# Nanobody replacements against restriction endonuclease subunit R

The target was restriction endonuclease subunit R from Flavobacteriales.

Target sequence: MNDNKPYIFDVVRKKFIVLTPEEWVRQNVVKYLIEKDVSLNHIAIEKKIIVNNLKKRFDIVVFDRDSNVLLLVECKSSDVKIDQKVFDQIAIYNKSINSNYMMVTNGLDHYYFEIDYTKMNYKFLNKFPLK

Starting nanobody, numbered sequentially along the chain: QVQLQESGGGLVQAGGSLRLSCAASGSTSSIIGMGWYRQAPGKQRELVAHSFSPSLIIYADSVKGRFTISRDNAKNTVYLQMNSLKPEDTAVYYCNALVRRGPFDQAEYWGQGTQVTVSS

All structures and effects described here came from computation, and none was measured experimentally.

## Leu98→Thr

Leu98→Thr rendered the binder far less potent in the prediction. In the parent sequence, this CDR3 leucine lay against Asn126, in a loop of the target. The candidate could not be placed reliably, but threonine is shorter and more polar, and may have failed to fill that space.

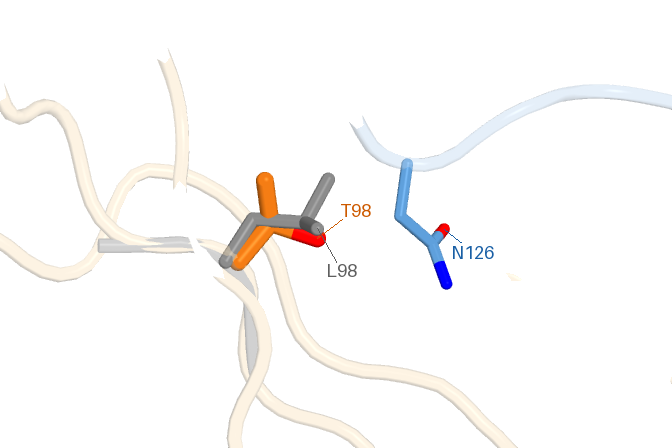
Leu98→Thr laid onto the parent's pose near target Asn126, with the old side chain gray, the new one orange and target residues blue. Each close-up shows one of several predicted models, with close polar atoms joined by dashes; the discussion ignores those that don't recur across predictions.

## Gln106→His

The Gln106→His candidate had lower predicted affinity than the parent sequence. Gln106, in CDR3, had hydrogen-bonded to the backbone of target Asn126. Histidine can also form hydrogen bonds, but its rigid ring may not have reached the same partner. No dependable pose emerged to check this.

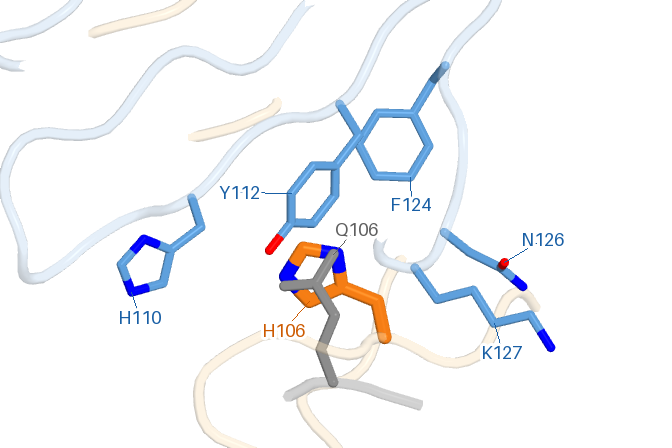
Gln106→His with target His110, Tyr112, Phe124, Asn126 and Lys127.

## Ser53→Thr

What Ser53→Thr did was reduce predicted binding. This CDR2 serine both hydrogen-bonded to and rested against Tyr111, on a target strand. Threonine retains the hydroxyl, so the added methyl group was the likely difficulty, although the candidate's position on the target was uncertain.

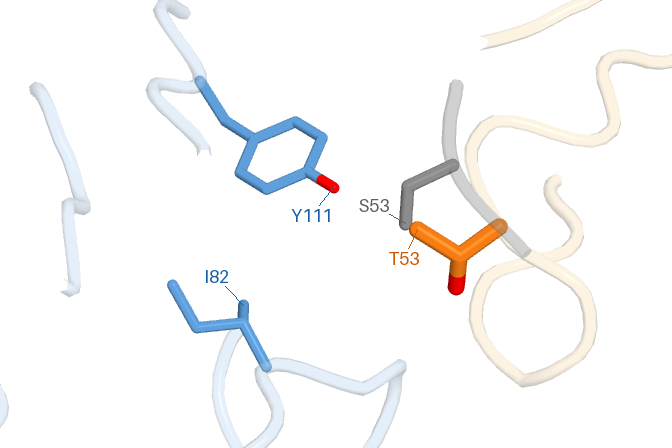
Ser53→Thr beside target Ile82 and Tyr111.

## Asp105→Trp + Glu108→Tyr

Versus the parent sequence, Asp105→Trp + Glu108→Tyr was predicted to be a much weaker binder. In CDR3, Asp105 had hydrogen-bonded to target Tyr32, while Glu108 had hydrogen-bonded to and leaned on target Asn126. Exchanging both carboxylates for bulky aromatics plausibly disrupted these polar contacts. The candidate had no convincing pose, and neither replacement could be blamed alone.

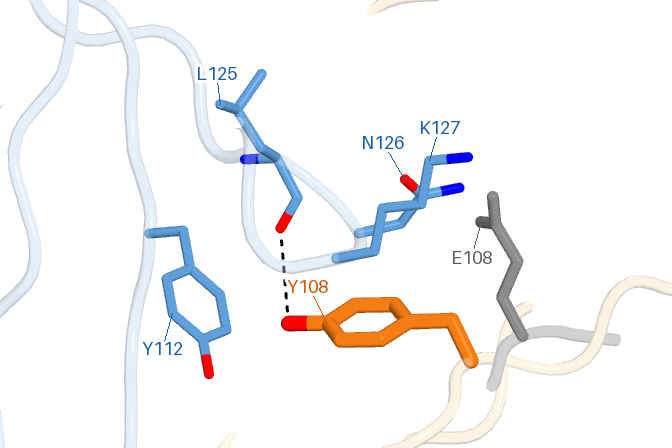
Glu108→Tyr with target Tyr112, Leu125, Asn126 and Lys127.

## Asn96→Asp

Once Asn96→Asp was made, the modelled interaction was undermined. Asn96, at the base of CDR3, only grazed target Asn126, and the candidate's placement was unresolved, so the contacts explained little. Aspartate has nearly the same shape as asparagine, which suggested that the new charge or the lost hydrogen-bond donor mattered.

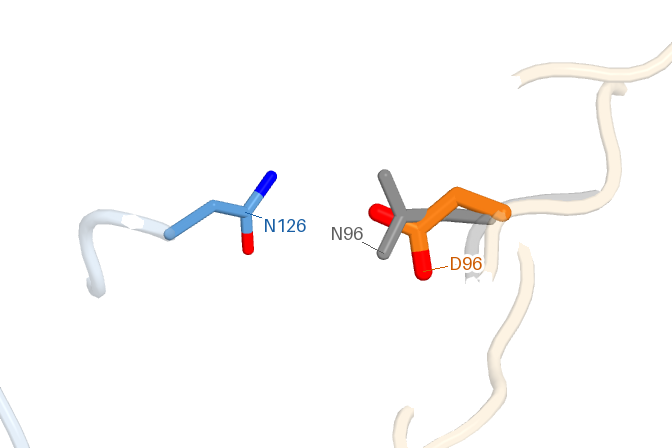
Asn96→Asp near target Asn126.

## Asp105→Glu

Asp105→Glu left the binder about as potent as before in the prediction. Glutamate kept the hydrogen bond to target Tyr32, settled against its ring and formed a salt bridge with target Lys36 on the same helix. Either acid apparently suited this site, but the additional contacts brought no clear gain, and the parent sequence kept aspartate.

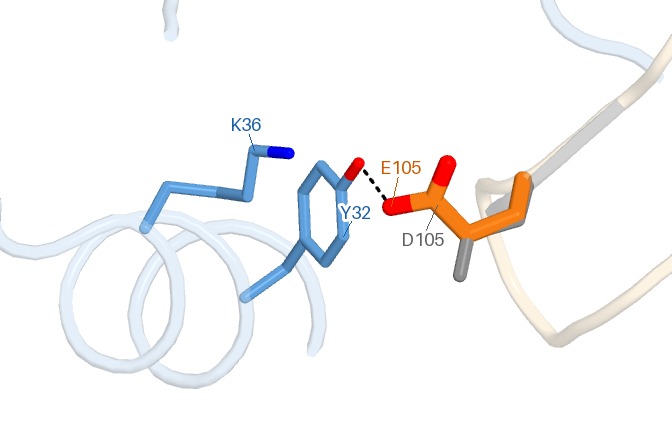
Asp105→Glu with target Tyr32 and Lys36.

## Phe104→Leu

Computed affinity was lower for Phe104→Leu than for the parent sequence. This CDR3 phenylalanine nestled between helical Asn28, Val29 and Tyr32 and strand residues Met103 and His110 of the target, while its backbone hydrogen-bonded to target Tyr112. Leucine is hydrophobic too, but probably filled the site less well than a broad, flat ring. Its own contacts could not be established.

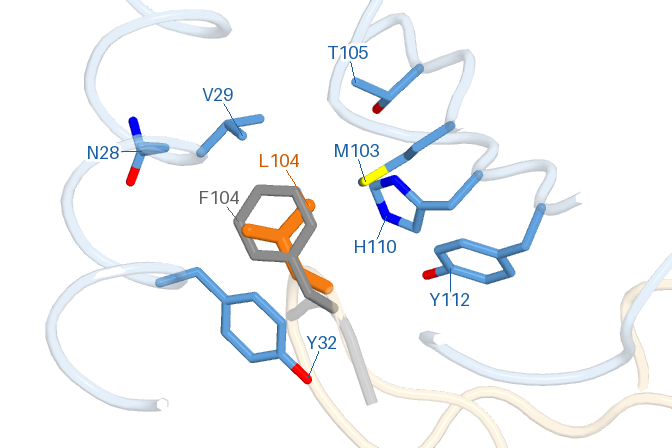
Phe104→Leu among target Asn28, Val29, Tyr32, Met103, Thr105, His110 and Tyr112.

## Asn96→Tyr + Arg100→Tyr

The effect of Asn96→Tyr + Arg100→Tyr was to cut predicted binding sharply. Asn96 had made only marginal contact, whereas Arg100, further along CDR3, had hydrogen-bonded to the backbone of target Leu108. No trustworthy complex was obtained. Crowding at the loop's base or loss of the arginine could each have been responsible.

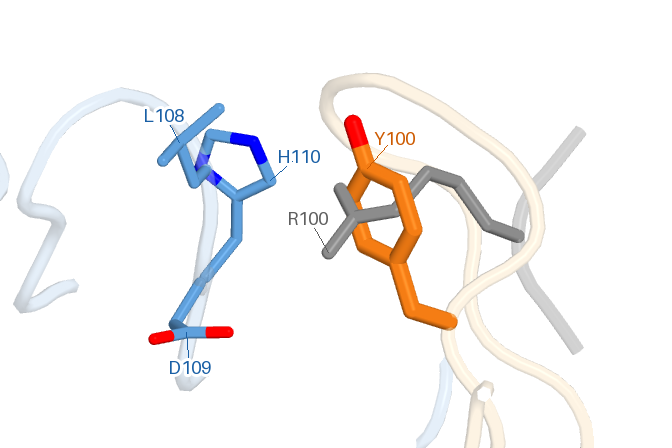
Arg100→Tyr with target Leu108, Asp109 and His110.

## Arg100→Glu + Phe104→Gly

Against the parent sequence, Arg100→Glu + Phe104→Gly was expected to bind far more weakly, and it found no well-defined pose. Glutamate could not donate arginine's hydrogen bond to the target Leu108 backbone, and it introduced a negative charge near target Asp109. Glycine removed the ring that had sat between the target's helix and strands. Both were plausible liabilities, but their shares could not be separated.

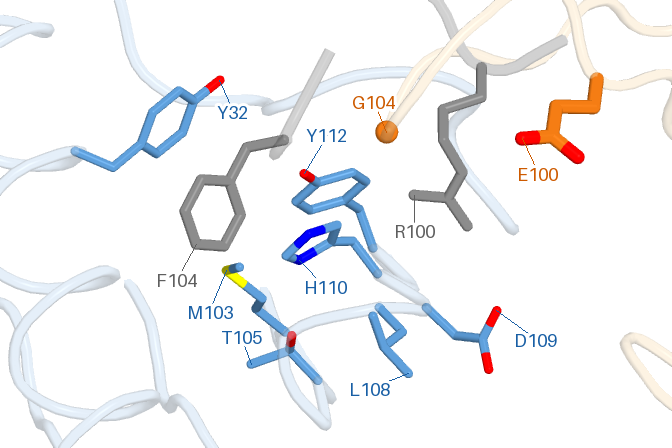
Arg100→Glu + Phe104→Gly with target Tyr32, Met103, Thr105, Leu108, Asp109, His110 and Tyr112.

## Pro103→Tyr

With Pro103→Tyr in place, the modelled interaction was strengthened. The CDR3 proline had contributed only a hydrogen bond from its backbone to target His110. Tyrosine preserved that bond, lay against target Asn28 and Gly107, and hydrogen-bonded to the Gly107 backbone. Its ring and hydroxyl seemed to exploit surface that proline could not reach. This candidate became the parent sequence.

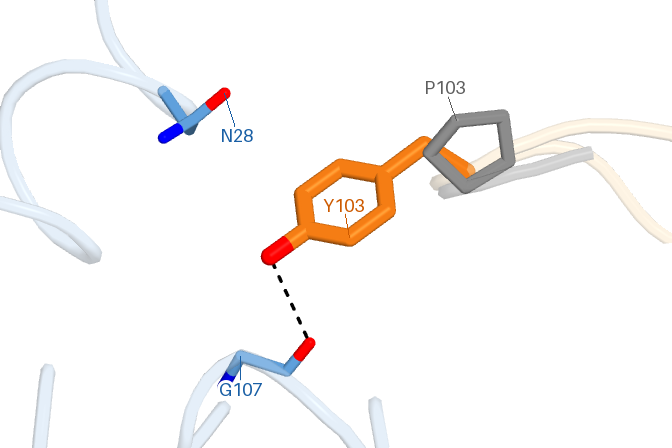
Pro103→Tyr with target Asn28 and Gly107.

## Ile58→Leu

Ile58→Leu made the binder much less potent in the prediction. Both side chains at this CDR2 position contacted Phe124 on a target strand, although binder Gln106 lost its packing against target Asn126. These small changes hardly explained so large a drop. Isoleucine's β-branched shape may have supported the local backbone better.

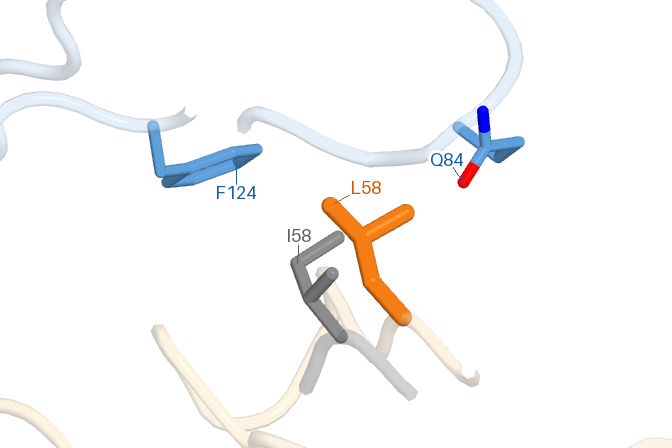
Ile58→Leu near target Gln84 and Phe124.

## Ser53→Arg

For Ser53→Arg, predicted affinity fell far below that of the parent sequence. A long, charged side chain replaced the small hydroxyl that had engaged target Tyr111, and the candidate could not be docked with confidence. Together with the milder loss for threonine, this suggested that there was little spare room here.

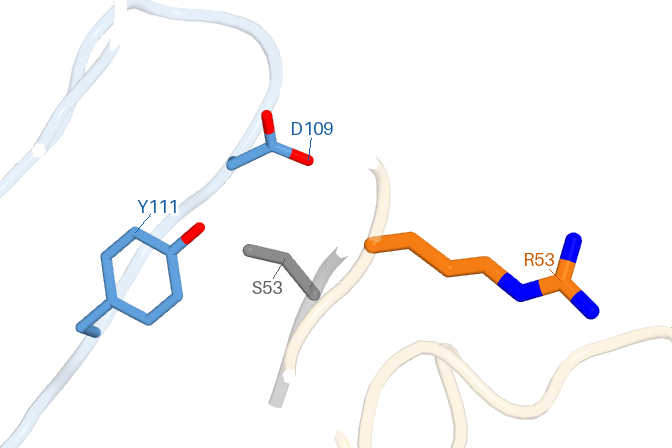
Ser53→Arg with target Asp109 and Tyr111.

## Arg100→Val

What Arg100→Val did was greatly reduce computed binding, leaving no credible pose. In this parent sequence, Arg100 hydrogen-bonded to target His110 as well as to the backbone of target Leu108. Valine's short, nonpolar side chain could do neither. Because it was replaced alone here, the result pointed to a need for arginine's reach or charge in this setting.

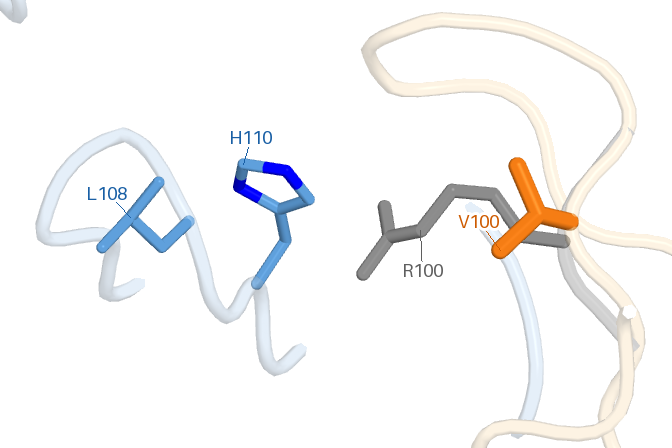
Arg100→Val with target Leu108 and His110.

## Leu98→Phe

Compared with the parent sequence, Leu98→Phe was predicted to be by far the weaker binder. Leucine had fitted against target Asn126, whereas the phenylalanine candidate's arrangement remained unclear. Since both a smaller polar residue and a larger aromatic one had fared badly, the position probably required leucine's particular size and shape.

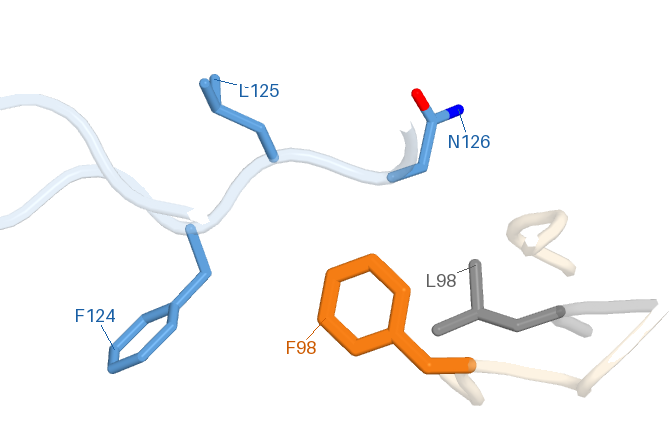
Leu98→Phe with target Phe124, Leu125 and Asn126.

## Arg101→Ile + Gln106→Arg

Once Arg101→Ile + Gln106→Arg was introduced, the predicted interaction grew stronger. Neither arginine nor isoleucine at CDR3 position 101 touched the target consistently. Gln106 had hydrogen-bonded to the backbone of target Asn126 and rested against that residue, whereas Arg106 lay against target His110 instead. Meanwhile, binder Arg100 lost its hydrogen bonds to target Leu108 and His110.

The contacts alone did not account for the gain, and neither replacement could take sole credit. The loop may have rearranged, and the Arg100 bonds were evidently dispensable in this context. Both replacements were carried into the new parent sequence.

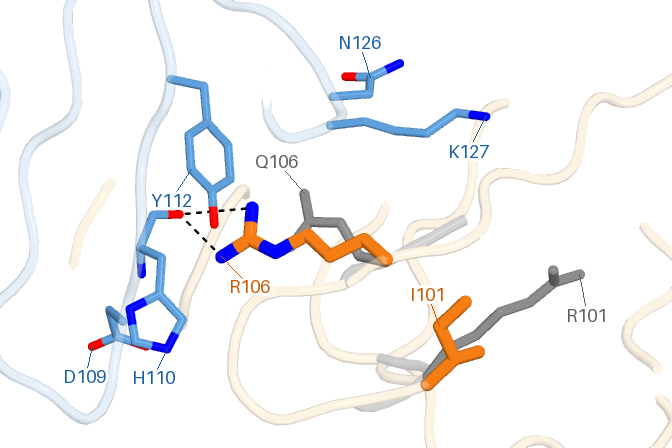
Arg101→Ile + Gln106→Arg with target Asp109, His110, Tyr112, Asn126 and Lys127.

## Phe52→Pro

Phe52→Pro rendered the binder more potent in the prediction. Like phenylalanine, this CDR2 proline sat against target Tyr111 and Phe124, while binder Leu56 lost its contact with Phe124. With no added contact to explain the gain, proline may have stiffened the loop in a suitable shape or fitted more comfortably against the aromatic rings. It was retained in the parent sequence.

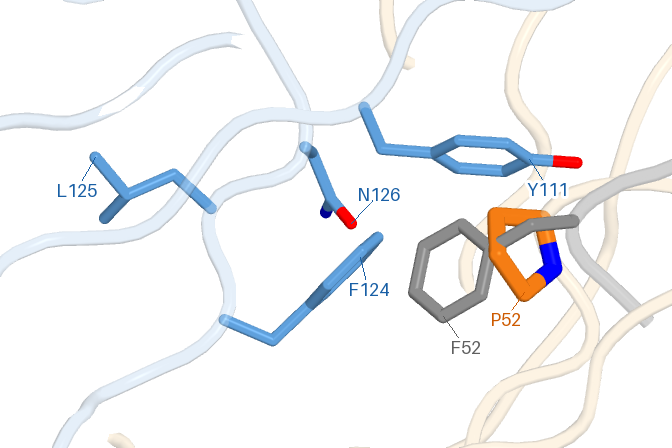
Phe52→Pro with target Tyr111, Phe124, Leu125 and Asn126.

## Ile32→Val + Gly102→Ser

The computed affinity of Ile32→Val + Gly102→Ser was similar to that of the parent sequence. Neither position 32 in CDR1 nor position 102 in CDR3 made persistent target contact before or after, which was consistent with the neutral result. These replacements were not carried forward.

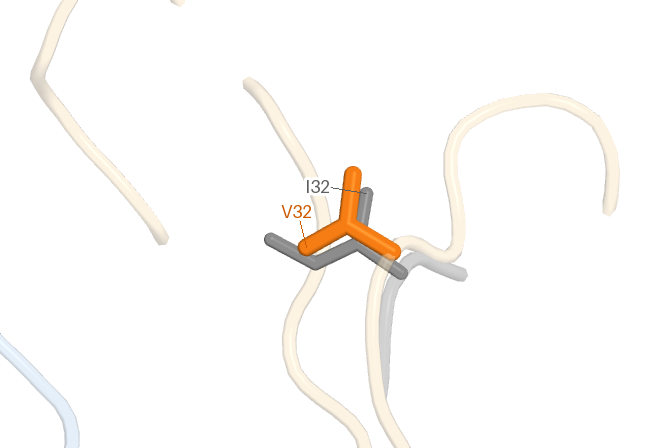
Ile32→Val, with no target residue close enough to be drawn.

## The resulting nanobody

The best design combined Phe52→Pro + Arg101→Ile + Pro103→Tyr + Gln106→Arg. It was predicted to bind far better than the starting nanobody, although its modelled interface was only moderately certain.

Its sequence was: QVQLQESGGGLVQAGGSLRLSCAASGSTSSIIGMGWYRQAPGKQRELVAHSPSPSLIIYADSVKGRFTISRDNAKNTVYLQMNSLKPEDTAVYYCNALVRIGYFDRAEYWGQGTQVTVSS

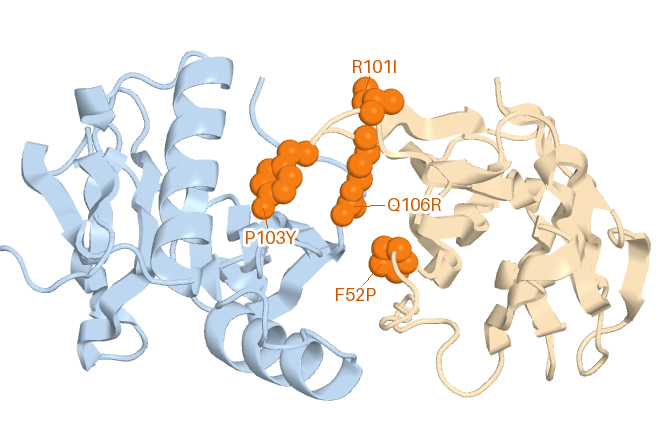
The whole complex, with the target pale blue, the binder pale orange and the side chains that differ from the start as orange spheres.

## What the predictions favored against this target

In CDR3, the predictions favored adjacent aromatics: Tyr103 reaching target Asn28, Gly107 and His110, and Phe104 filling the space between helix and strands. An acid at binder position 105 suited target Tyr32 and Lys36, and in the best design aspartate engaged both. Binder Arg106, favored only in combination with Ile101, ended up hydrogen-bonded to the target His110 backbone. Around target Asn126, the binder used a medium-sized hydrophobic residue, Leu98, and hydrogen bonds from Glu108 and framework Tyr37.

In CDR2, the predictions favored compact Pro52, small polar Ser53 and β-branched Ile58. Together with Leu56, these covered the target's aromatic patch of Phe87, Tyr111 and Phe124, while the backbones of binder Ser55 and Ile57 hydrogen-bonded to target Gln84.

The results argued against enlarging binder Ser53, shrinking Phe104, resizing Leu98, acidifying Asn96, putting histidine at 106, or placing aromatics at both 105 and 108. Arg100 looked worth keeping, since every candidate lacking it fared much worse, even though it had no steady contact in the best design. Similar chemistry was no guarantee either, as even leucine for Ile58 carried a large predicted cost.